# Reshaping a nanobody against a Fusarium TUDOR domain protein

The target was the hypervirulence associated protein TUDOR domain-containing protein from Fusarium: MSSDEATNNFVFSNDEDRPHVDRADTIPPFFVGDKVKVLLSDGSTEGPYLVASVIPPDRCTLCHPGNHKKAKDGAVIEMAVLEAA

The starting nanobody, numbered sequentially along its chain, was: QVQLQESGGGLVQAGGSLRLSCAASGNIFFIRFEGWYRQAPGKERELVAGILNFRETSYADSVKGRFTISRDNAKNTVYLQMNSLKPEDTAVYYCAVKKLSSGRSGPSYTYWGQGTQVTVSS

Folding the sequences together gives this model.
């Protein structure tokens, strides 16, 4: 038996369509106004940005911190690729 | 902690092929990026290929059309298929994964394998 493979509030699943399962449908990780960076497909991060709007259960749009103008041309971003800034 | 085990490196003639493997184990929750990097003597480590969120891939320009990154979800193993190898591909290849924090605050972490040598002879 592994001594600490379970962490706080997460549940591991063997569902091959979703290799990792958490409780995303009940607890979205970010709210409007949160400062974030975006993890890009090349492994780098871009930002900081603010979360401008939330699209339940797990997507959002971003804006620039200083002027609150839309960022990334208004693209809808998955929260799974955001990290707190 | 995540443990990464790389394999598949070696010596190959120019024009040949190799397939690298990187098996991830341990606490694999919240992995969001998996990548292969390489470092040749006297050069900085560079990204060769990456997978974001288990599906979106990217490649360095120097390897596009020759290298393919993929993963086996059941084994938590990432592969790098390297075709049409050139002497310029000679380097130590490193597997890396990036875990993001599950909370609204907290750090992200990058974990690295030990590296596997690829040598392409002319």
């Amino acid at each position: 038996m592994s001594s600490d493979e379970a962490t706080n509030n997460f549940v591991f699943s063997n569902d091959e369509d979703r290799p990792h399962v958490d409780r995303a449908d009940t607890i979205p990780p970010f709210f409007v106004g949160d400062k974030v960076k975006v993890l890009l497909s090349d492994g780098s991060t871009e930002g900081p940005y603010l979360v401008a709007s939330v699209i339940p259960p797990d997507r959002c749009t971003l804006c620039h911190p200083g002027n609150h103008k839309k960022a990334k041309d208004g693209a809808v971003i998955e929260m799974a690729v955001l990290e707190a800034a | 902690q995540v443990q990464l085990q790389e394999s598949g490196g070696g010596l190959v003639q120019a024009g040949g092929s190799l397939r690298l493997s990187c098996a991830a184990s341990g606490n694999i929750f919240f992995i969001r990026f998996e990548g292969w990097y390489r470092q040749a003597p006297g050069k900085e480590r560079e990204l060769v290929a990456g997978i974001l969120n288990f599906r979106e891939t990217s490649y360095a320009d120097s390897v596009k059309g020759r290298f393919t990154i993929s993963r086996d979800n059941a084994k938590n193993t990432v592969y790098l298929q390297m075709n049409s190898l050139k002497p310029e591909d000679t380097a130590v290849y490193y597997c890396a994964v990036k875990k993001l924090s599950s909370g609204r605050s907290g750090p992200s972490y990058t974990y690295w394998g030990q590296g596997t040598q690829v040598t392409v002879s002319s």

All the structures and binding effects here were computed, and none was measured.

## Phe33 to Trp

Let's begin in the binder's CDR1, where Phe33 rested against the target's Asp42 and Gly43. With Trp there, the binder was expected to bind more tightly, and this design became the incumbent.

Trp33 kept those partners, reached the target's Leu39 and Ser41, and hydrogen-bonded to the Ser41 backbone, a bond the binder's Ser58 gave up as the pose shifted. A broader ring with its own hydrogen-bond donor probably suited this partly greasy, partly polar surface.

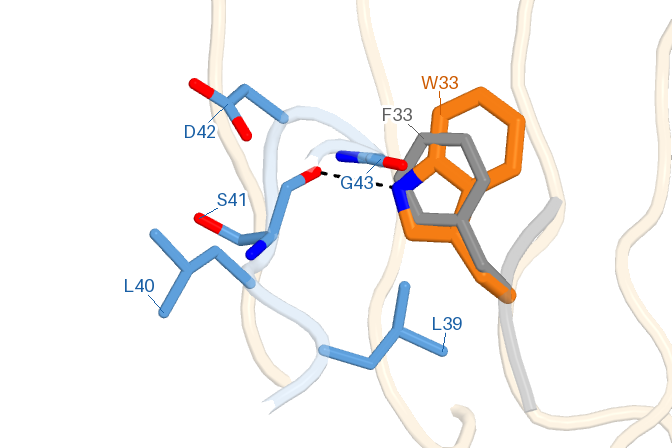
Phe33 to Trp beside target residues Leu39 to Gly43, with the old side chain gray, the new one orange and the target blue. Dashes in these pictures mark polar contacts in a single prediction; a bond that most other predictions lack is treated as absent in the text.

## Leu52 to Phe, Arg55 to Lys, Ser58 to Thr, Ser101 to Asn

In CDR2, Leu52 nestled against the target's Leu39, Leu40, Ser41 and Val81, Arg55 formed a salt bridge with Glu78, and Ser58 touched Ser41 and Asp42. Ser101, in CDR3, had no lasting partner.

This variant showed far poorer predicted binding, with no reliable placement on the target. Crowding at position 52 was plausible, but the replacements could not be judged separately.

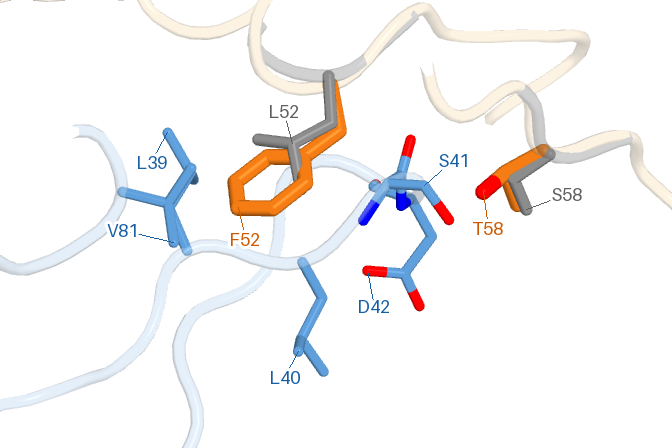
Leu52 to Phe and Ser58 to Thr near target residues Leu39 to Asp42 and Val81.

## Ile51 to Asn, Ser58 to Tyr, Leu100 to Tyr, Ser108 to Asp

Ile51 grazed the target's Ser41, while Ser58 lay against Ser41 and Asp42. In CDR3, Leu100 covered the target's Leu39, Val81 and Glu83, and Ser108 hydrogen-bonded to Glu83.

This binder was predicted to bind far less avidly than the incumbent, and no convincing complex emerged. Asp108 may have repelled Glu83, or the tyrosines may have been too bulky.

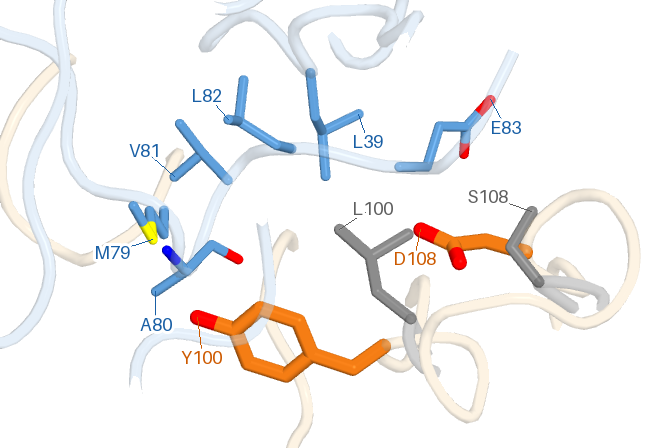
Leu100 to Tyr and Ser108 to Asp near target residues Leu39 and Met79 to Glu83.

## Ser102 to Glu

Ser102, in CDR3, only brushed the target's Pro29. With Glu there, the binder was expected to bind less tightly.

Glu102 merely skimmed the target's Pro28 and Pro29, and in the shifted pose the binder's Lys98 stopped packing against Gly43. The contacts explained little, though extra negative charge may have been unwelcome on an acidic target.

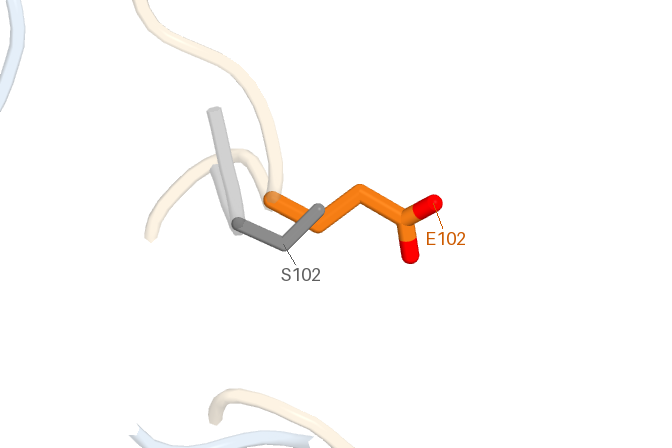
Ser102 to Glu, with no target residue near enough to draw.

## Thr57 to Lys, Ser58 to Gly, Lys98 to His, Gly103 to Asp

Thr57 grazed the target's Ser41, and Ser58 touched Ser41 and Asp42. Lys98 lay against the target's Gly43 and hydrogen-bonded to its backbone, while Gly103 brushed Pro29 and Phe30.

The variant showed far poorer computed binding and found no dependable pose. Shorter His98 might have missed Gly43, and moving glycines around could have altered both loops.

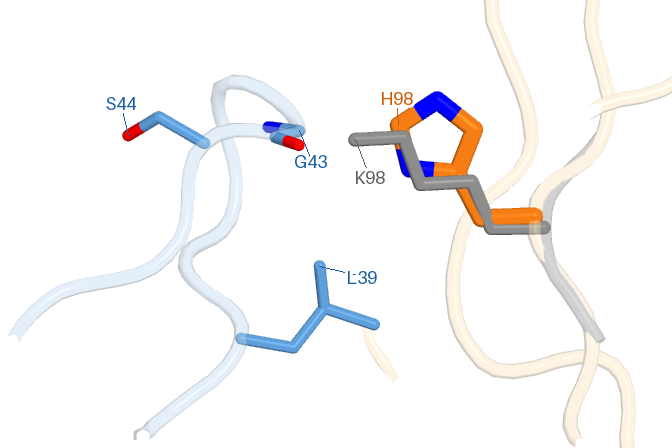
Lys98 to His near the target's Leu39, Gly43 and Ser44.

## Arg32 to Val

Back in CDR1, Arg32 leaned on the target's Ala80 and hydrogen-bonded to its backbone. The binder with Val was predicted to bind far less avidly than the incumbent.

Val32 touched the target's Leu39 instead. The pose moved, the binder's Trp33 lost Leu39, and its Leu100 lost both Leu39 and Val81. Arginine's long reach had probably helped seat these neighbors on the hydrophobic patch.

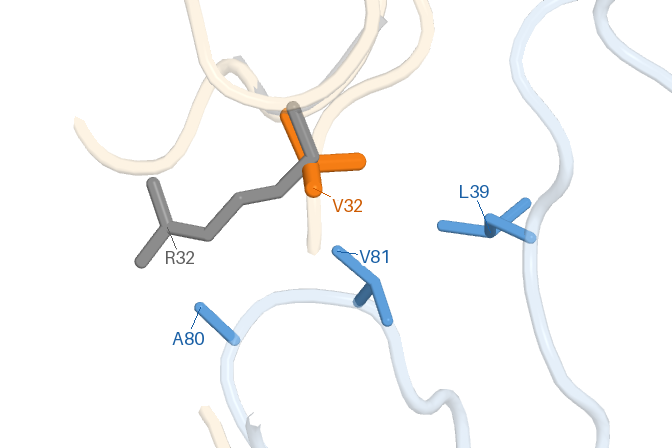
Arg32 to Val beside the target's Leu39, Ala80 and Val81.

## Ile28 to Thr, Lys98 to Arg, Leu100 to Arg, Ser108 to Gly

Ile28, in CDR1, had no lasting partner. Lys98 held the target's Gly43, Leu100 covered Leu39, Val81 and Glu83, and Ser108 hydrogen-bonded to Glu83. With these replacements, the binder was expected to bind far more tightly. This design became the incumbent, carrying Trp33 along.

The pose shifted. Arg98 packed against the target's Leu39 and Glu83 and formed a salt bridge with Glu83, though it also approached the like-charged Lys37. Arg100 lay against the target's Phe30 and hydrogen-bonded to the backbone of Met79, Ala80 and Leu82. Gly108 only grazed Glu83, and Thr28 stayed uninvolved.

Why might that help? Arginine's flat, charged tip donates hydrogen bonds to carboxylates and backbone carbonyls alike, while its stem packs. That seemed to suit this surface, although no replacement could be credited alone.

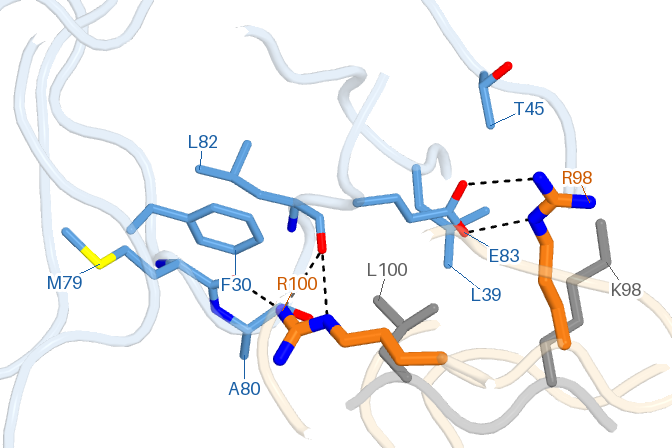
Leu100 to Arg and Lys98 to Arg among the target's Phe30, Leu39, Met79, Ala80, Leu82 and Glu83.

## Gly50 to Asp, Leu52 to Ile, Arg104 to Tyr, Ser105 to Phe

Gly50 brushed the target's Ser41, and Leu52 sat against Leu39, Leu40, Ser41 and Val81. Arg104 hydrogen-bonded to the target's Ile27 backbone and touched Pro29, while Ser105 met Pro29 and Phe30.

This variant showed far poorer predicted binding, without a trustworthy pose. Any replacement could have contributed, since contacts in both CDR2 and CDR3 changed together.

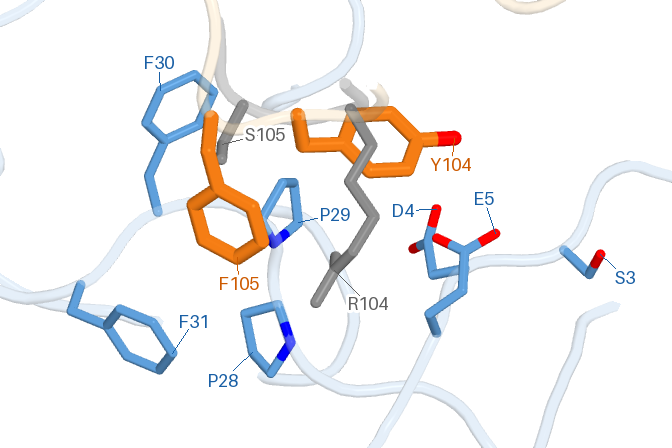
Arg104 to Tyr and Ser105 to Phe near target residues Ser3 to Glu5 and Pro28 to Phe31.

## Arg55 to Gly

Arg55 formed the salt bridge with the target's Glu78. The binder with Gly was predicted to bind less avidly than the incumbent.

Gly55 made no lasting contact, and as the pose moved, the binder's Arg32 lost its hydrogen bond to the target's Ala80. Losing the charge pair was the likely cost, perhaps along with a floppier CDR2.

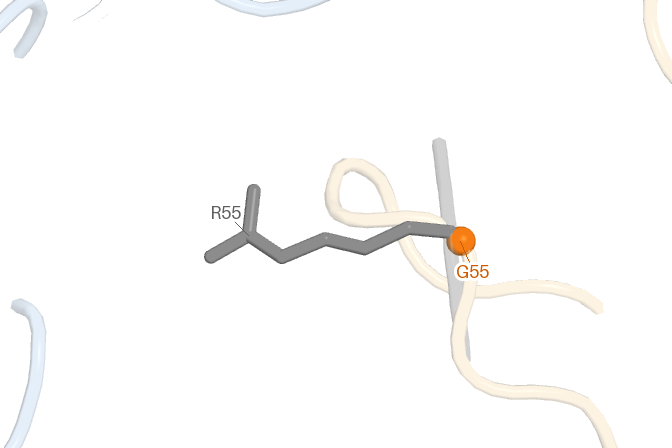
Arg55 to Gly, with no target residue near enough to draw.

## Gly106 to Phe

Gly106, in CDR3, shared a backbone-to-backbone hydrogen bond with the target's Ala84. With Phe there, the binder was expected to bind about as tightly, and the incumbent stayed.

Phe106 only brushed Ala84. In the shifted pose, the binder's Arg32, Arg100 and Arg104 lost some contacts, including Arg32's hydrogen bond to Ala80. Meanwhile the binder's own Phe30 reached the target's Ile27 and Pro28, and Arg32 reached Ile27. Gains and losses apparently balanced.

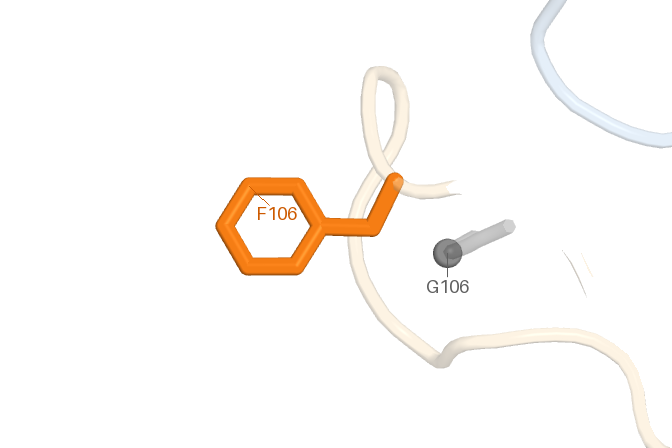
Gly106 to Phe, with no target residue near enough to draw.

## Gly50 to Leu, Thr57 to Ile, Pro107 to Arg, Gly108 to Ala

These positions all made glancing contacts: Gly50 and Thr57 with the target's Ser41, Pro107 with Glu83 and Ala84, and Gly108 with Glu83.

The variant showed far poorer modelled binding and no credible placement. Such light contacts did not explain it, but the glycines and proline may have mattered for loop shape or clearance.

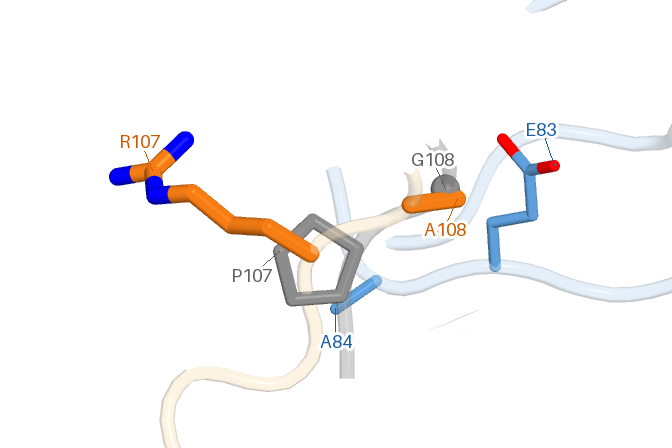
Pro107 to Arg and Gly108 to Ala near the target's Glu83 and Ala84.

## Ile51 to Thr, Leu52 to Val, Glu56 to Gln, Gly108 to Lys

Ile51 grazed the target's Ser41, Glu56 rested against it, Leu52 occupied its site by Leu39 and Val81, and Gly108 skimmed Glu83.

This binder was predicted to bind far less avidly than the incumbent, and its position on the target was uncertain. Valine may have underfilled the leucine's site, though the other replacements were suspects too.

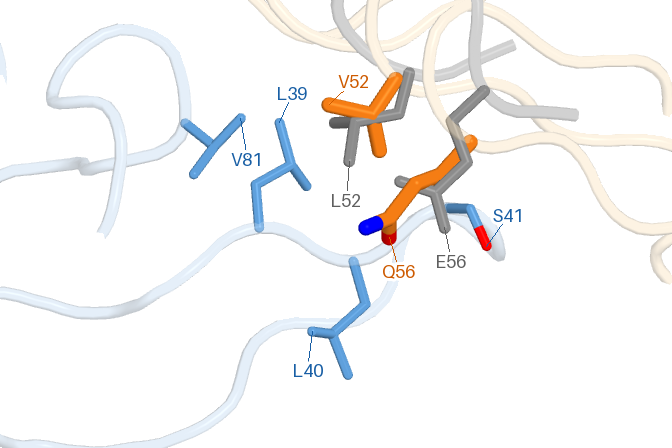
Leu52 to Val and Glu56 to Gln near the target's Leu39, Leu40, Ser41 and Val81.

## Leu52 to His

Here Leu52, with its contacts to the target's Leu39, Leu40, Ser41 and Val81, was replaced alone. With His, the binder was expected to bind far less tightly.

His52 kept those partners and even hydrogen-bonded to the Leu39 backbone. But the pose shifted, and the binder's Trp33, Glu56 and Ser58 stopped packing against Ser41. New contacts elsewhere, including a Ser58 hydrogen bond to the Ser41 backbone, did not compensate. A flat, polar ring probably fitted this site less well than leucine.

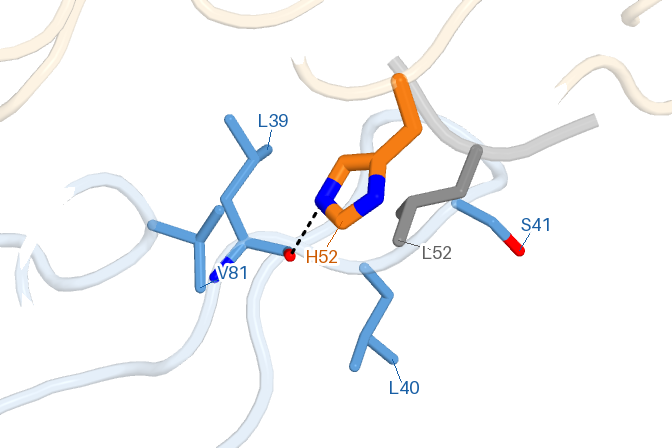
Leu52 to His beside the target's Leu39, Leu40, Ser41 and Val81.

## Thr57 to His, Ser58 to Leu, Arg98 to Asn, Gly106 to Ile

Thr57 brushed the target's Ser41, and Ser58 lay against it. Arg98 touched the target's Leu39 and paired with Glu83, near Lys37, while Gly106 hydrogen-bonded to Ala84.

The variant showed far poorer predicted binding and no reliable complex. Neutral Asn98 could not form the salt bridge, which was one possible cause among several.

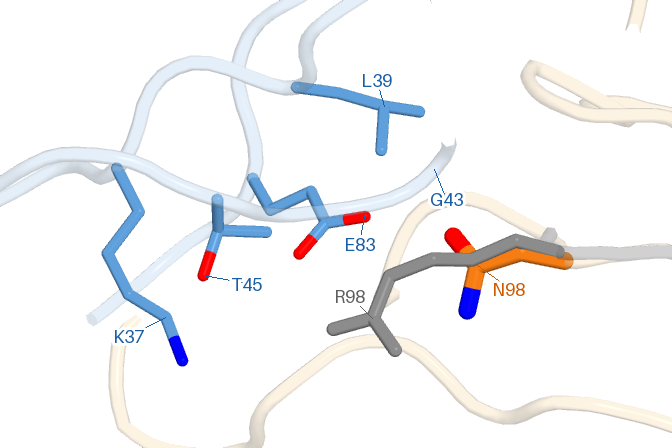
Arg98 to Asn near the target's Lys37, Leu39 and Glu83.

## Arg55 to Gly, Arg100 to Val, Ser105 to Thr, Pro107 to Gly

Arg55 paired with the target's Glu78, and Arg100 met Phe30 and the backbone of Met79, Ala80 and Leu82. Ser105 touched the target's Pro29 and Phe30, and Pro107 grazed Glu83 and Ala84. This binder was predicted to bind less avidly than the incumbent.

Gly55 had no partner, Val100 touched only Glu83, and Thr105 and Gly107 made glancing contacts. The binder's Phe54 settled against the target's Glu78, Ala80 and Val81, perhaps cushioning the loss. Since Gly55 alone had already lowered predicted binding, the cost of losing Arg100 remained unclear.

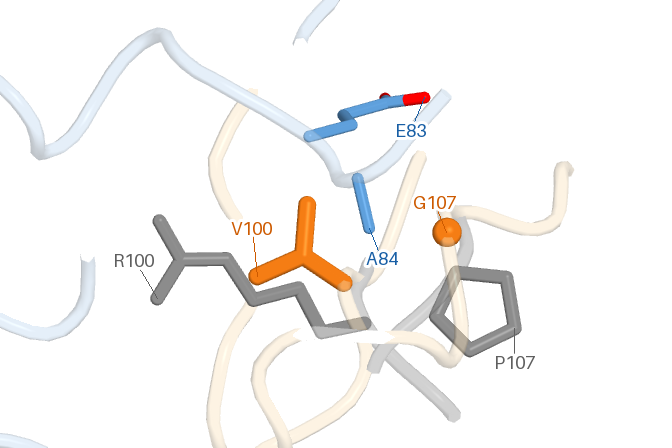
Arg100 to Val and Pro107 to Gly near the target's Glu83 and Ala84.

## Leu52 to Tyr

Leu52, again, sat against the target's Leu39, Leu40, Ser41 and Val81. With Tyr, the binder was expected to bind far less tightly.

Like histidine, Tyr52 kept those partners and hydrogen-bonded to the Leu39 backbone, while the binder's Trp33, Glu56 and Ser58 lost their packing against Ser41. The repeated pattern suggested that leucine's shape mattered more than an added hydrogen bond.

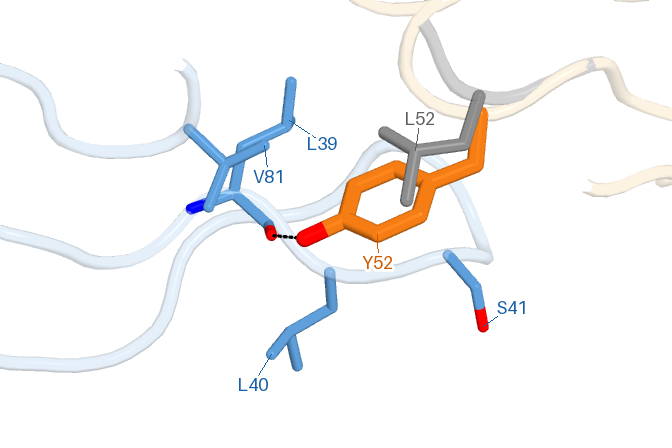
Leu52 to Tyr beside the target's Leu39, Leu40, Ser41 and Val81.

## What this target wanted

The best design combined Phe33 to Trp with Ile28 to Thr, Lys98 to Arg, Leu100 to Arg and Ser108 to Gly. It had a confidently modelled interface and was predicted to bind far better than the starting nanobody.

Its sequence was: QVQLQESGGGLVQAGGSLRLSCAASGNTFFIRWEGWYRQAPGKERELVAGILNFRETSYADSVKGRFTISRDNAKNTVYLQMNSLKPEDTAVYYCAVRKRSSGRSGPGYTYWGQGTQVTVSS

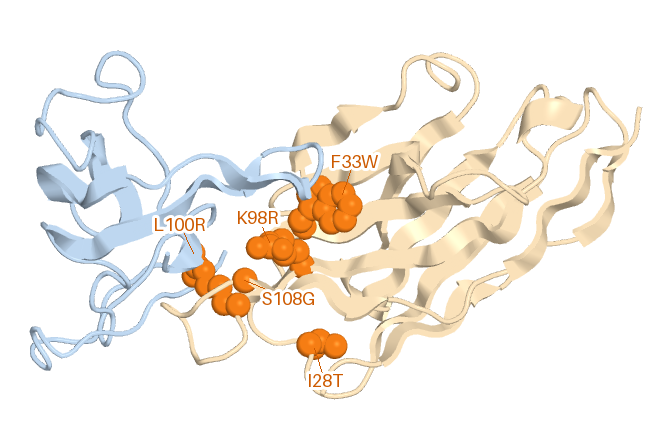
The whole final complex, with the target pale blue, the binder pale orange and side chains that differ from the start as orange spheres.

So what should you take away? Around the target's Leu39 to Gly43 and Val81, the predictions favored a broad, hydrogen-bonding Trp33 and a compact, hydrophobic Leu52. Nearby, they favored long, positive side chains: Arg32 at the target's Ala80, Arg55 at Glu78 and, on the evidence of combined replacements, Arg98 at Glu83 and Arg100 along the backbone from Met79 to Leu82. The binder's Arg104 and Ser105 extended the interface toward the target's Pro29, and position 106 tolerated either Gly or Phe.

The predictions argued against polar rings at 52, short side chains at 32 and 55, and glutamate at 102. They also urged caution with several simultaneous replacements in CDR2 beside the target's Ser41, since every such design lost a dependable pose.